Client: The target is the toxin component of a Streptomyces Fic family toxin-antitoxin system.

Target sequence: MDLHIDVPWILQVAEIAGARDPAPDDYGIPVAAVAAHTAEILDQPVYDGPYARAAALIHILGRCRWLERSNMAVAAATGVMYLEASGIPLKPTREDAIALRDLLRDPACTTSNLAALLRSWPTAT

Starting minibinder: QPLSEDEEDFFRFADLLAIGRELEETGAPPKTPRERAALRLFRNFTAHARGLRDGDWREVKLQ

Co-folded model of the target and the binder:
């Protein structure tokens, strides 16, 4: 089952996960995240599978500042909720969250790096 | 290394999600305002995702 989320879904995550109701500065960024995670080339998904699609969302939302604060928290929360809704209930540790922050700050960060990190996270089941 | 504000906010979200998941999976009634909020969060996001998969898209708002 391929889950494709939309901008209202991301905005609700931002409302819940964001500190003190951060205002969006650039609505184009969540629009880009939606476009990326659903993208196809020659009728093939660019990001195949829920981990790859979650990584695509996190990569854009966490590296392109679009909220006045909480961009990393919202990016991580979006990815975790996407995987939960895809049937993959993650239980990240403190170390996992630190690793995600460090990876998002790395200029060489790729969606493949992020997907591999997410696959390393413990699940609830 | 200490958690940043963003990491603390992320864990706050993840903790609510885990509570909501447990309540939904076990069928246990929520007993506190926090547990009620967590179950509502979980149900709202999973209902929205089901609507998107079925092509019956709707905006979901938390109360």

Consultant: Every structure and outcome here is computed, not measured in an assay.

Client: Does the binder with Asp6→Glu, Ala14→Val and His48→Ser hold the target more tightly?

Consultant: Seemingly yes, by a large predicted margin. Asp6 hydrogen-bonds to the target's backbone at Met72; the longer Glu6 also reaches that of Asn71 and Ala73. Val14 adds contact with target Pro92, while Ser48 gives up histidine's contacts with target Asp6 and Trp9. No single replacement can take the credit, and all three carry forward as the running best.

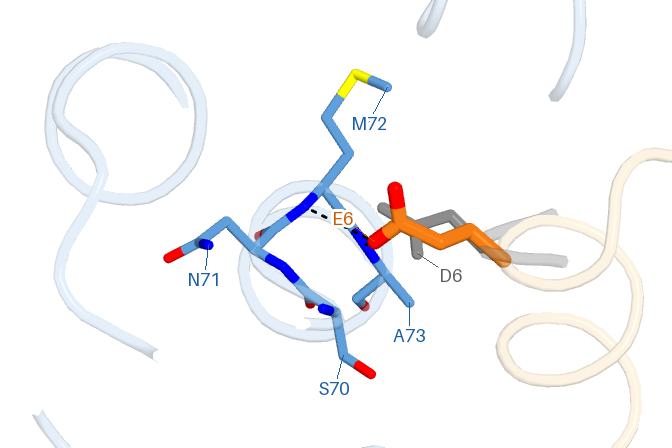
Asp6→Glu beside target Ser70, Asn71, Met72 and Ala73, with the old side chain gray, the new orange and target residues blue. Only one of the repeated predictions is pictured each time, with dashes for its possible hydrogen bonds; the description keeps to bonds found in a majority of the models.

Client: So if I introduce Phe11→Trp, does binding go down?

Consultant: Yes, predicted binding drops sharply. Both rings lie against target Pro92, Thr93 and Arg94, but tryptophan loses target Ala97. The bulkier ring probably cannot settle as closely.

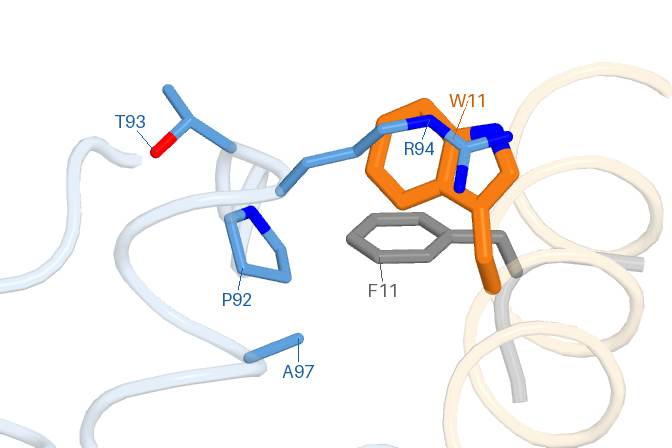
Phe11→Trp with target Pro92, Thr93, Arg94 and Ala97.

Client: How does Glu7→Asp look for binding?

Consultant: Very poor; modelled binding deteriorates greatly. The salt bridge to target Arg101 survives, but the binder shifts, and its Glu6 loses contacts with target Ser70 and Asn71. The shorter side chain may keep its partner at the expense of the surrounding fit.

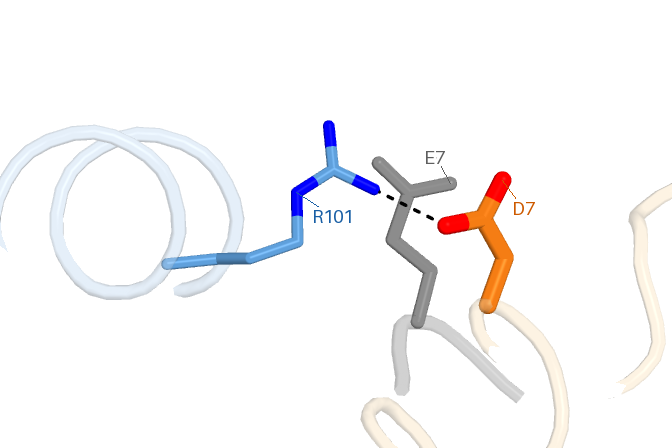
Glu7→Asp near target Arg101, with the old binder laid onto the new pose.

Client: What do Glu6→Gln, Phe45→Ile and Lys61→Phe do to affinity?

Consultant: They lower predicted affinity. Gln6 misses the backbone hydrogen bond to target Asn71. Ile45 leaves target Trp9, Gln12, Val13 and Ile16, keeping Met81 and picking up Glu84 and Ala85. Binder position 61 has no lasting contact either way. This trial cannot apportion the blame.

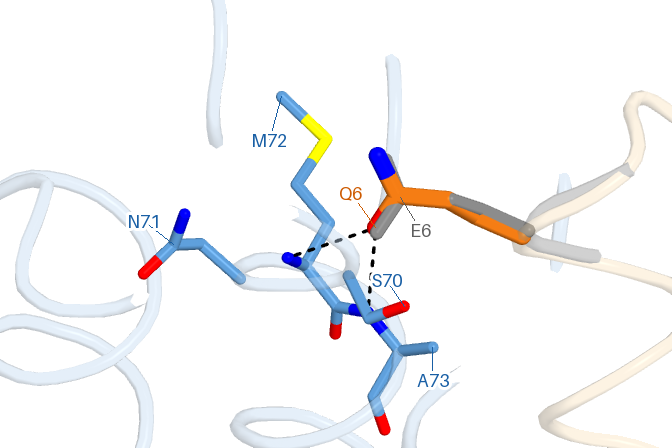
Glu6→Gln with target Ser70, Asn71, Met72 and Ala73.

Client: Is Thr46→Val an upgrade?

Consultant: No, more of a predicted sidegrade. Threonine only grazes target Met81 and Ala85, and valine finds no regular partner, so little seems at stake. The running best stays.

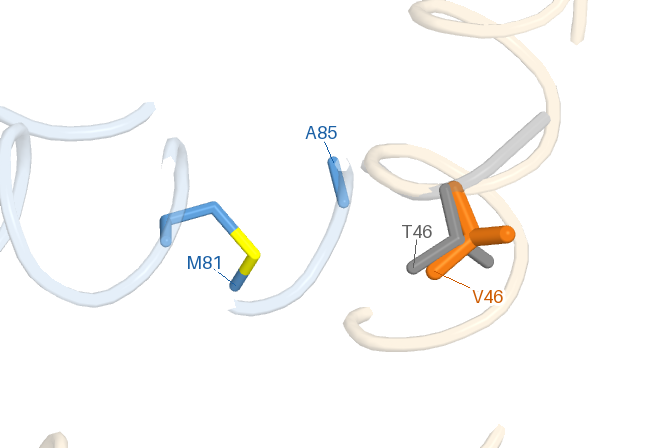
Thr46→Val with target Met81 and Ala85.

Client: Does the Glu5→Lys variant hold on more tightly?

Consultant: Seemingly not; its modelled grip stays similar. A salt bridge with target Arg20 gives way to two neighbouring positive charges. That this is tolerated suggests the pair contributes little, perhaps because water screens it.

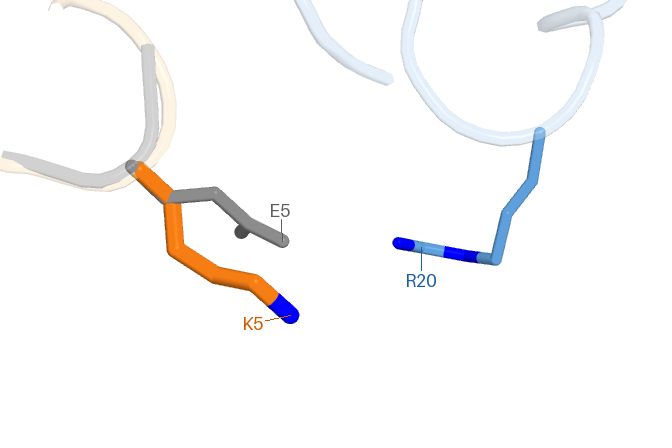
Glu5→Lys beside target Arg20.

Client: So if I introduce Phe45→Glu, does binding go down?

Consultant: Yes, it is predicted to drop. Phenylalanine rests against target Trp9, Gln12, Val13, Ile16 and Met81, and glutamate holds none of them. A charged group probably suits this mostly nonpolar patch badly.

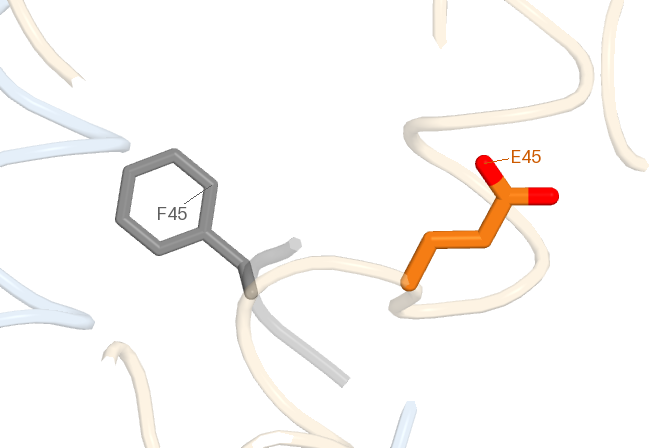
Phe45→Glu, with the old binder laid onto the new pose and no target residue close enough to draw.

Client: How do Leu17→Val, Phe42→Arg and Asn44→Tyr look?

Consultant: Unremarkable, with predicted binding about unchanged. Val17 keeps target Glu84 but loses Met81. Arg42 adds a salt bridge to the existing contact with that glutamate, and Tyr44 leans on target Gln12 instead of hydrogen-bonding to it. Gains and losses may cancel; none of these carries forward.

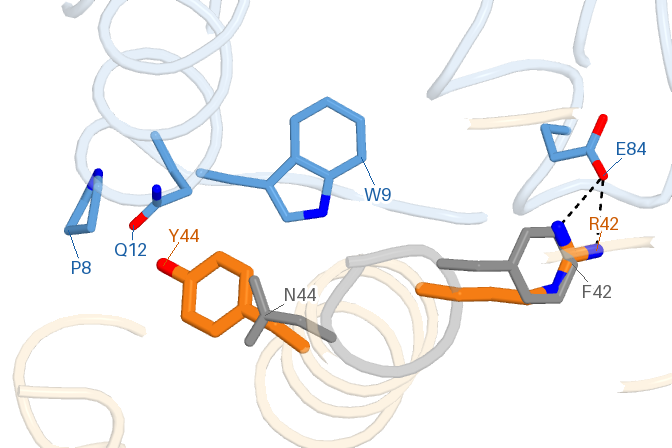
Asn44→Tyr and Phe42→Arg with target Pro8, Trp9, Gln12 and Glu84.

Client: What does Phe45→Ile alone do to affinity?

Consultant: Lowers it, in the prediction. Isoleucine meets target Met81 and Ala85 but abandons the patch around Trp9, and binder Leu17 and Leu41 lose their contacts too. Being hydrophobic is apparently insufficient here; the reach of a flat ring seems to matter.

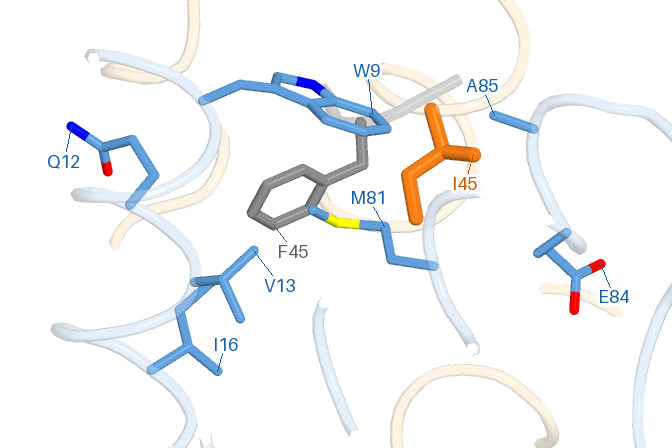
Phe45→Ile with target Trp9, Gln12, Val13, Ile16, Met81 and Ala85.

Client: Is the combination of Glu7→Met, Leu17→Glu and Leu41→Gly an upgrade?

Consultant: No, a large predicted downgrade. Met7 touches more of the target but cannot form the salt bridge to its Arg101. Glu17 puts a negative charge beside target Glu84, and Gly41 has no side chain to cover target Ile16. Any of these could contribute.

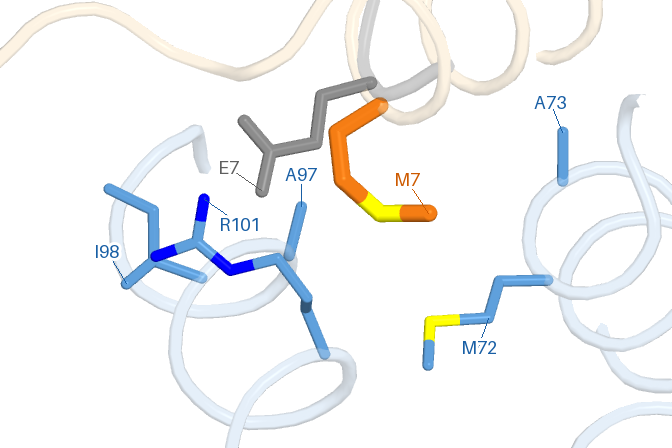
Glu7→Met with target Met72, Ala97 and Arg101.

Client: Does the Leu3→Trp variant grip more tightly?

Consultant: Seemingly not; its computed grip stays similar. Tryptophan loses leucine's contact around target Arg94, and binder Glu7 loses its salt bridge to target Arg101. The contacts don't explain why that costs so little.

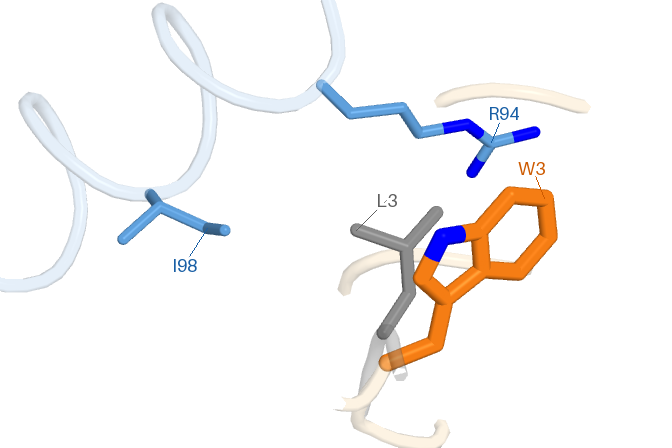
Binder Leu3→Trp with target Arg94 and Ile98.

Client: So if I introduce Phe10→Met, does binding go down?

Consultant: No, it holds steady in the model. The binder moves, and methionine keeps target Ala76 and Ala97 while trading Ala77, Val80, Pro92 and Trp121 for Met72, Ala73 and Leu100. A flexible nonpolar chain apparently finds a comparable fit. The running best keeps Phe10.

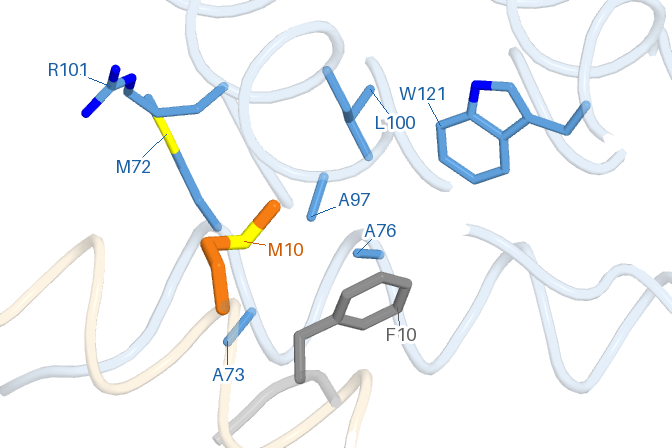
Phe10→Met with target Met72, Ala73, Ala76, Ala97, Leu100 and Trp121.

Client: How does Phe42→Lys look for binding?

Consultant: Poor; predicted binding deteriorates. Lysine forms a salt bridge with target Glu84 but no longer lies against it, and binder Leu17, Leu41 and Asn44 each lose a contact. The charge pair seemingly cannot repay the lost packing.

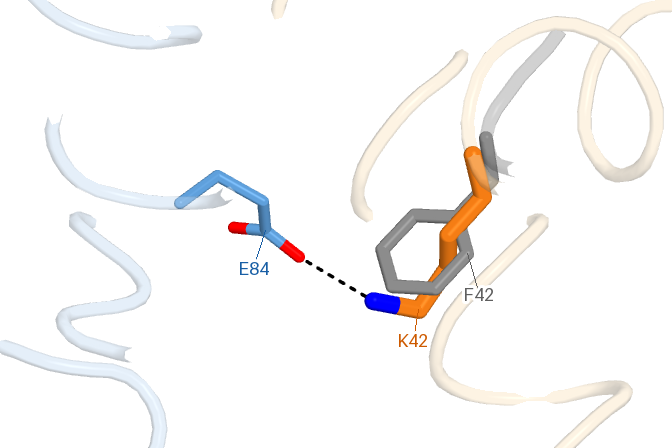
Phe42→Lys beside target Glu84.

Client: What do Leu17→Ile, Phe42→Arg and Ala49→Met do to affinity?

Consultant: They lower modelled affinity greatly. Ile17 exchanges target Glu84 for Val80, Arg42 replaces packing against that glutamate with a salt bridge, and Met49 presses on target Leu3 and Ala85. The binder repositions, losing contacts at target Arg94. Arg42 also appears in the earlier neutral combination, so I suspect its companions, though nothing is isolated.

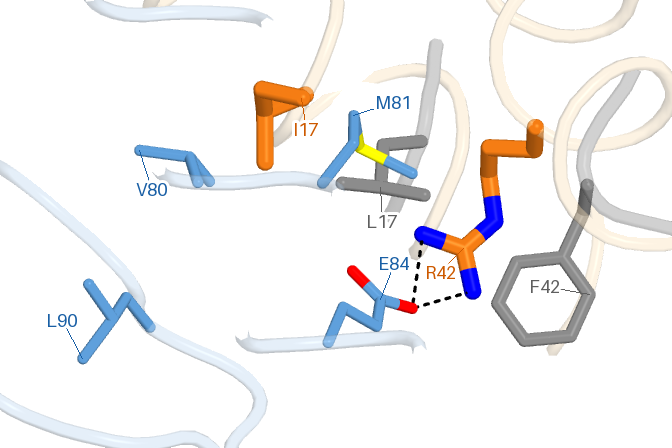
Leu17→Ile and Phe42→Arg with target Val80, Met81, Glu84 and Leu90.

Client: Is Phe45→His an upgrade?

Consultant: Yes, a predicted upgrade, and it joins the running best. Histidine keeps the ring's contacts with target Trp9, Gln12, Val13 and Met81, loses Ile16, and adds hydrogen bonds with Trp9, including one to its backbone. Binder Leu41 also gains target Met81. A ring that can hydrogen-bond probably suits this patch in both shape and polarity.

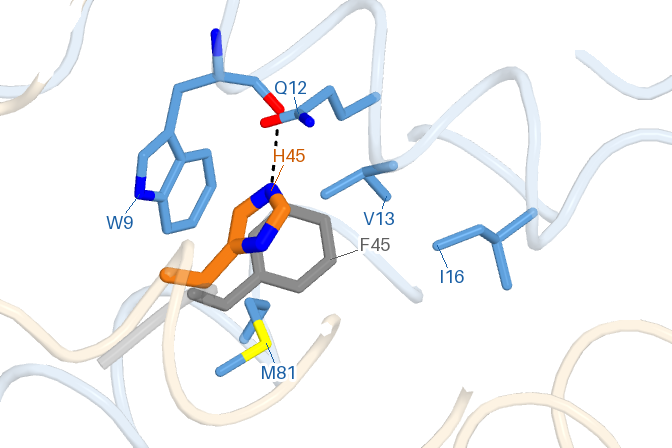
Phe45→His with target Trp9, Gln12, Val13, Ile16 and Met81.

Client: Does adding Leu62→Phe tighten the hold?

Consultant: Seemingly not; the predicted grip stays similar. Leucine only brushes target Pro8 and Gln12, and phenylalanine makes no lasting contact, so this tail position looks peripheral.

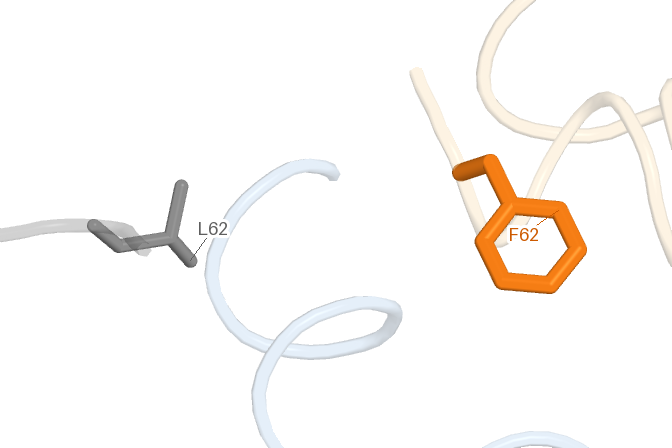
Leu62→Phe, with the old binder laid onto the new pose and no target residue close enough to draw.

Client: So if I introduce Glu7→His, does binding go down?

Consultant: Yes, computed binding drops steeply. The salt bridge and packing with target Arg101 become just a hydrogen bond, and the binder shifts, losing contacts at target Arg94. Glutamate's length and charge may together help seat the helix, although the Leu3→Trp trial warns against crediting the bridge alone.

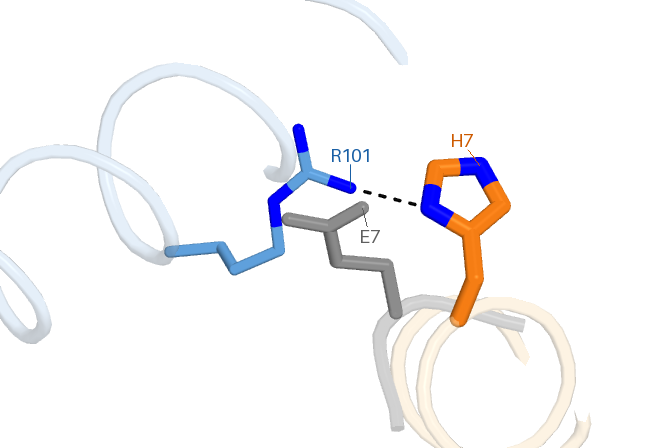
Glu7→His near target Arg101, with the old binder laid onto the new pose.

Client: How do Asp9→Trp, Val14→Leu and Leu17→Ser look?

Consultant: Very poor; predicted binding deteriorates markedly. The new tryptophan settles on target Gly18 and Ala19, and Leu14 adds target Val80, but Ser17 scarcely reaches target Met81 and Glu84. The binder moves, and its Glu6 and Phe10 lose contacts. Added bulk, lost nonpolar cover or both could be responsible.

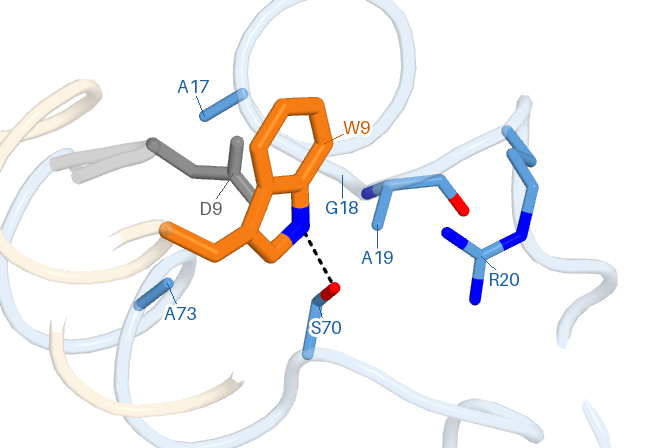
Binder Asp9→Trp with target Ala17, Gly18, Ala19 and Ala73.

Client: What does Ala49→Phe do to affinity?

Consultant: It lowers expected affinity. Phenylalanine sits against target Ala85, which alanine only skims, but the binder shifts and loses contacts with target Arg94 and Met72. The ring may act as a wedge, as might the earlier Met49.

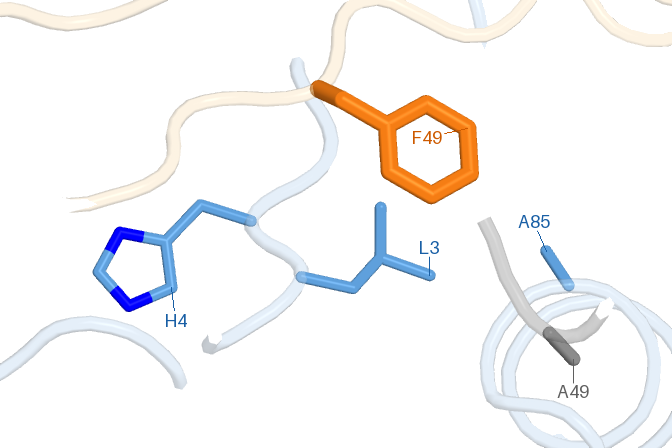
Ala49→Phe near target Leu3, His4 and Ala85, with the old binder laid onto the new pose.

Client: Which design is best overall?

Consultant: The one carrying Asp6→Glu, Ala14→Val, Phe45→His and His48→Ser, which is predicted to bind far better than the start.

Final sequence: QPLSEEEEDFFRFVDLLAIGRELEETGAPPKTPRERAALRLFRNHTASARGLRDGDWREVKLQ

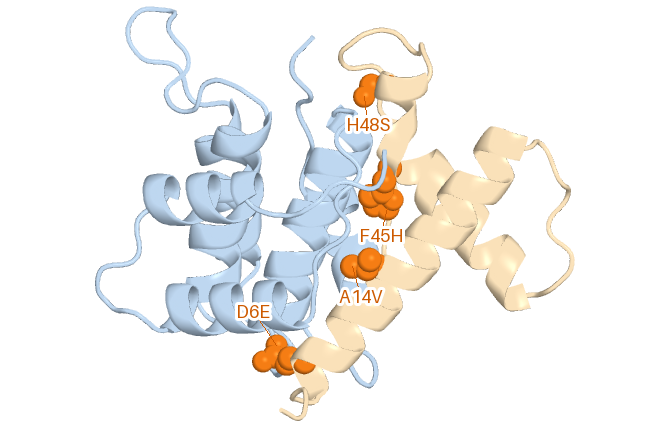
The final complex, with the target pale blue, the binder pale orange and side chains that differ from the start as orange spheres.

Client: What does this target want from a binder?

Consultant: On the binder's first helix, the predictions favor glutamate at 7, facing target Arg101, and phenylalanine over tryptophan at 11. Position 10 suits a sizeable nonpolar side chain, either phenylalanine or methionine. Glu6 against the target's Asn71 to Ala73 backbone and Val14 against its Pro92 are favored as part of a group. Binder Phe13, Leu17 and Leu41 cover the area around target Met81, though their individual worth is untested.

On the second helix, they favor a ring at 45, preferably histidine hydrogen-bonding with target Trp9, along with close packing at 42 and a small side chain at 49.

They argue against aspartate or histidine at 7, isoleucine or glutamate at 45, lysine at 42 and bulk at 49. The replacements tried at 3, 5, 46 and 62 make little predicted difference, and a new contact or salt bridge does not by itself signal a better design.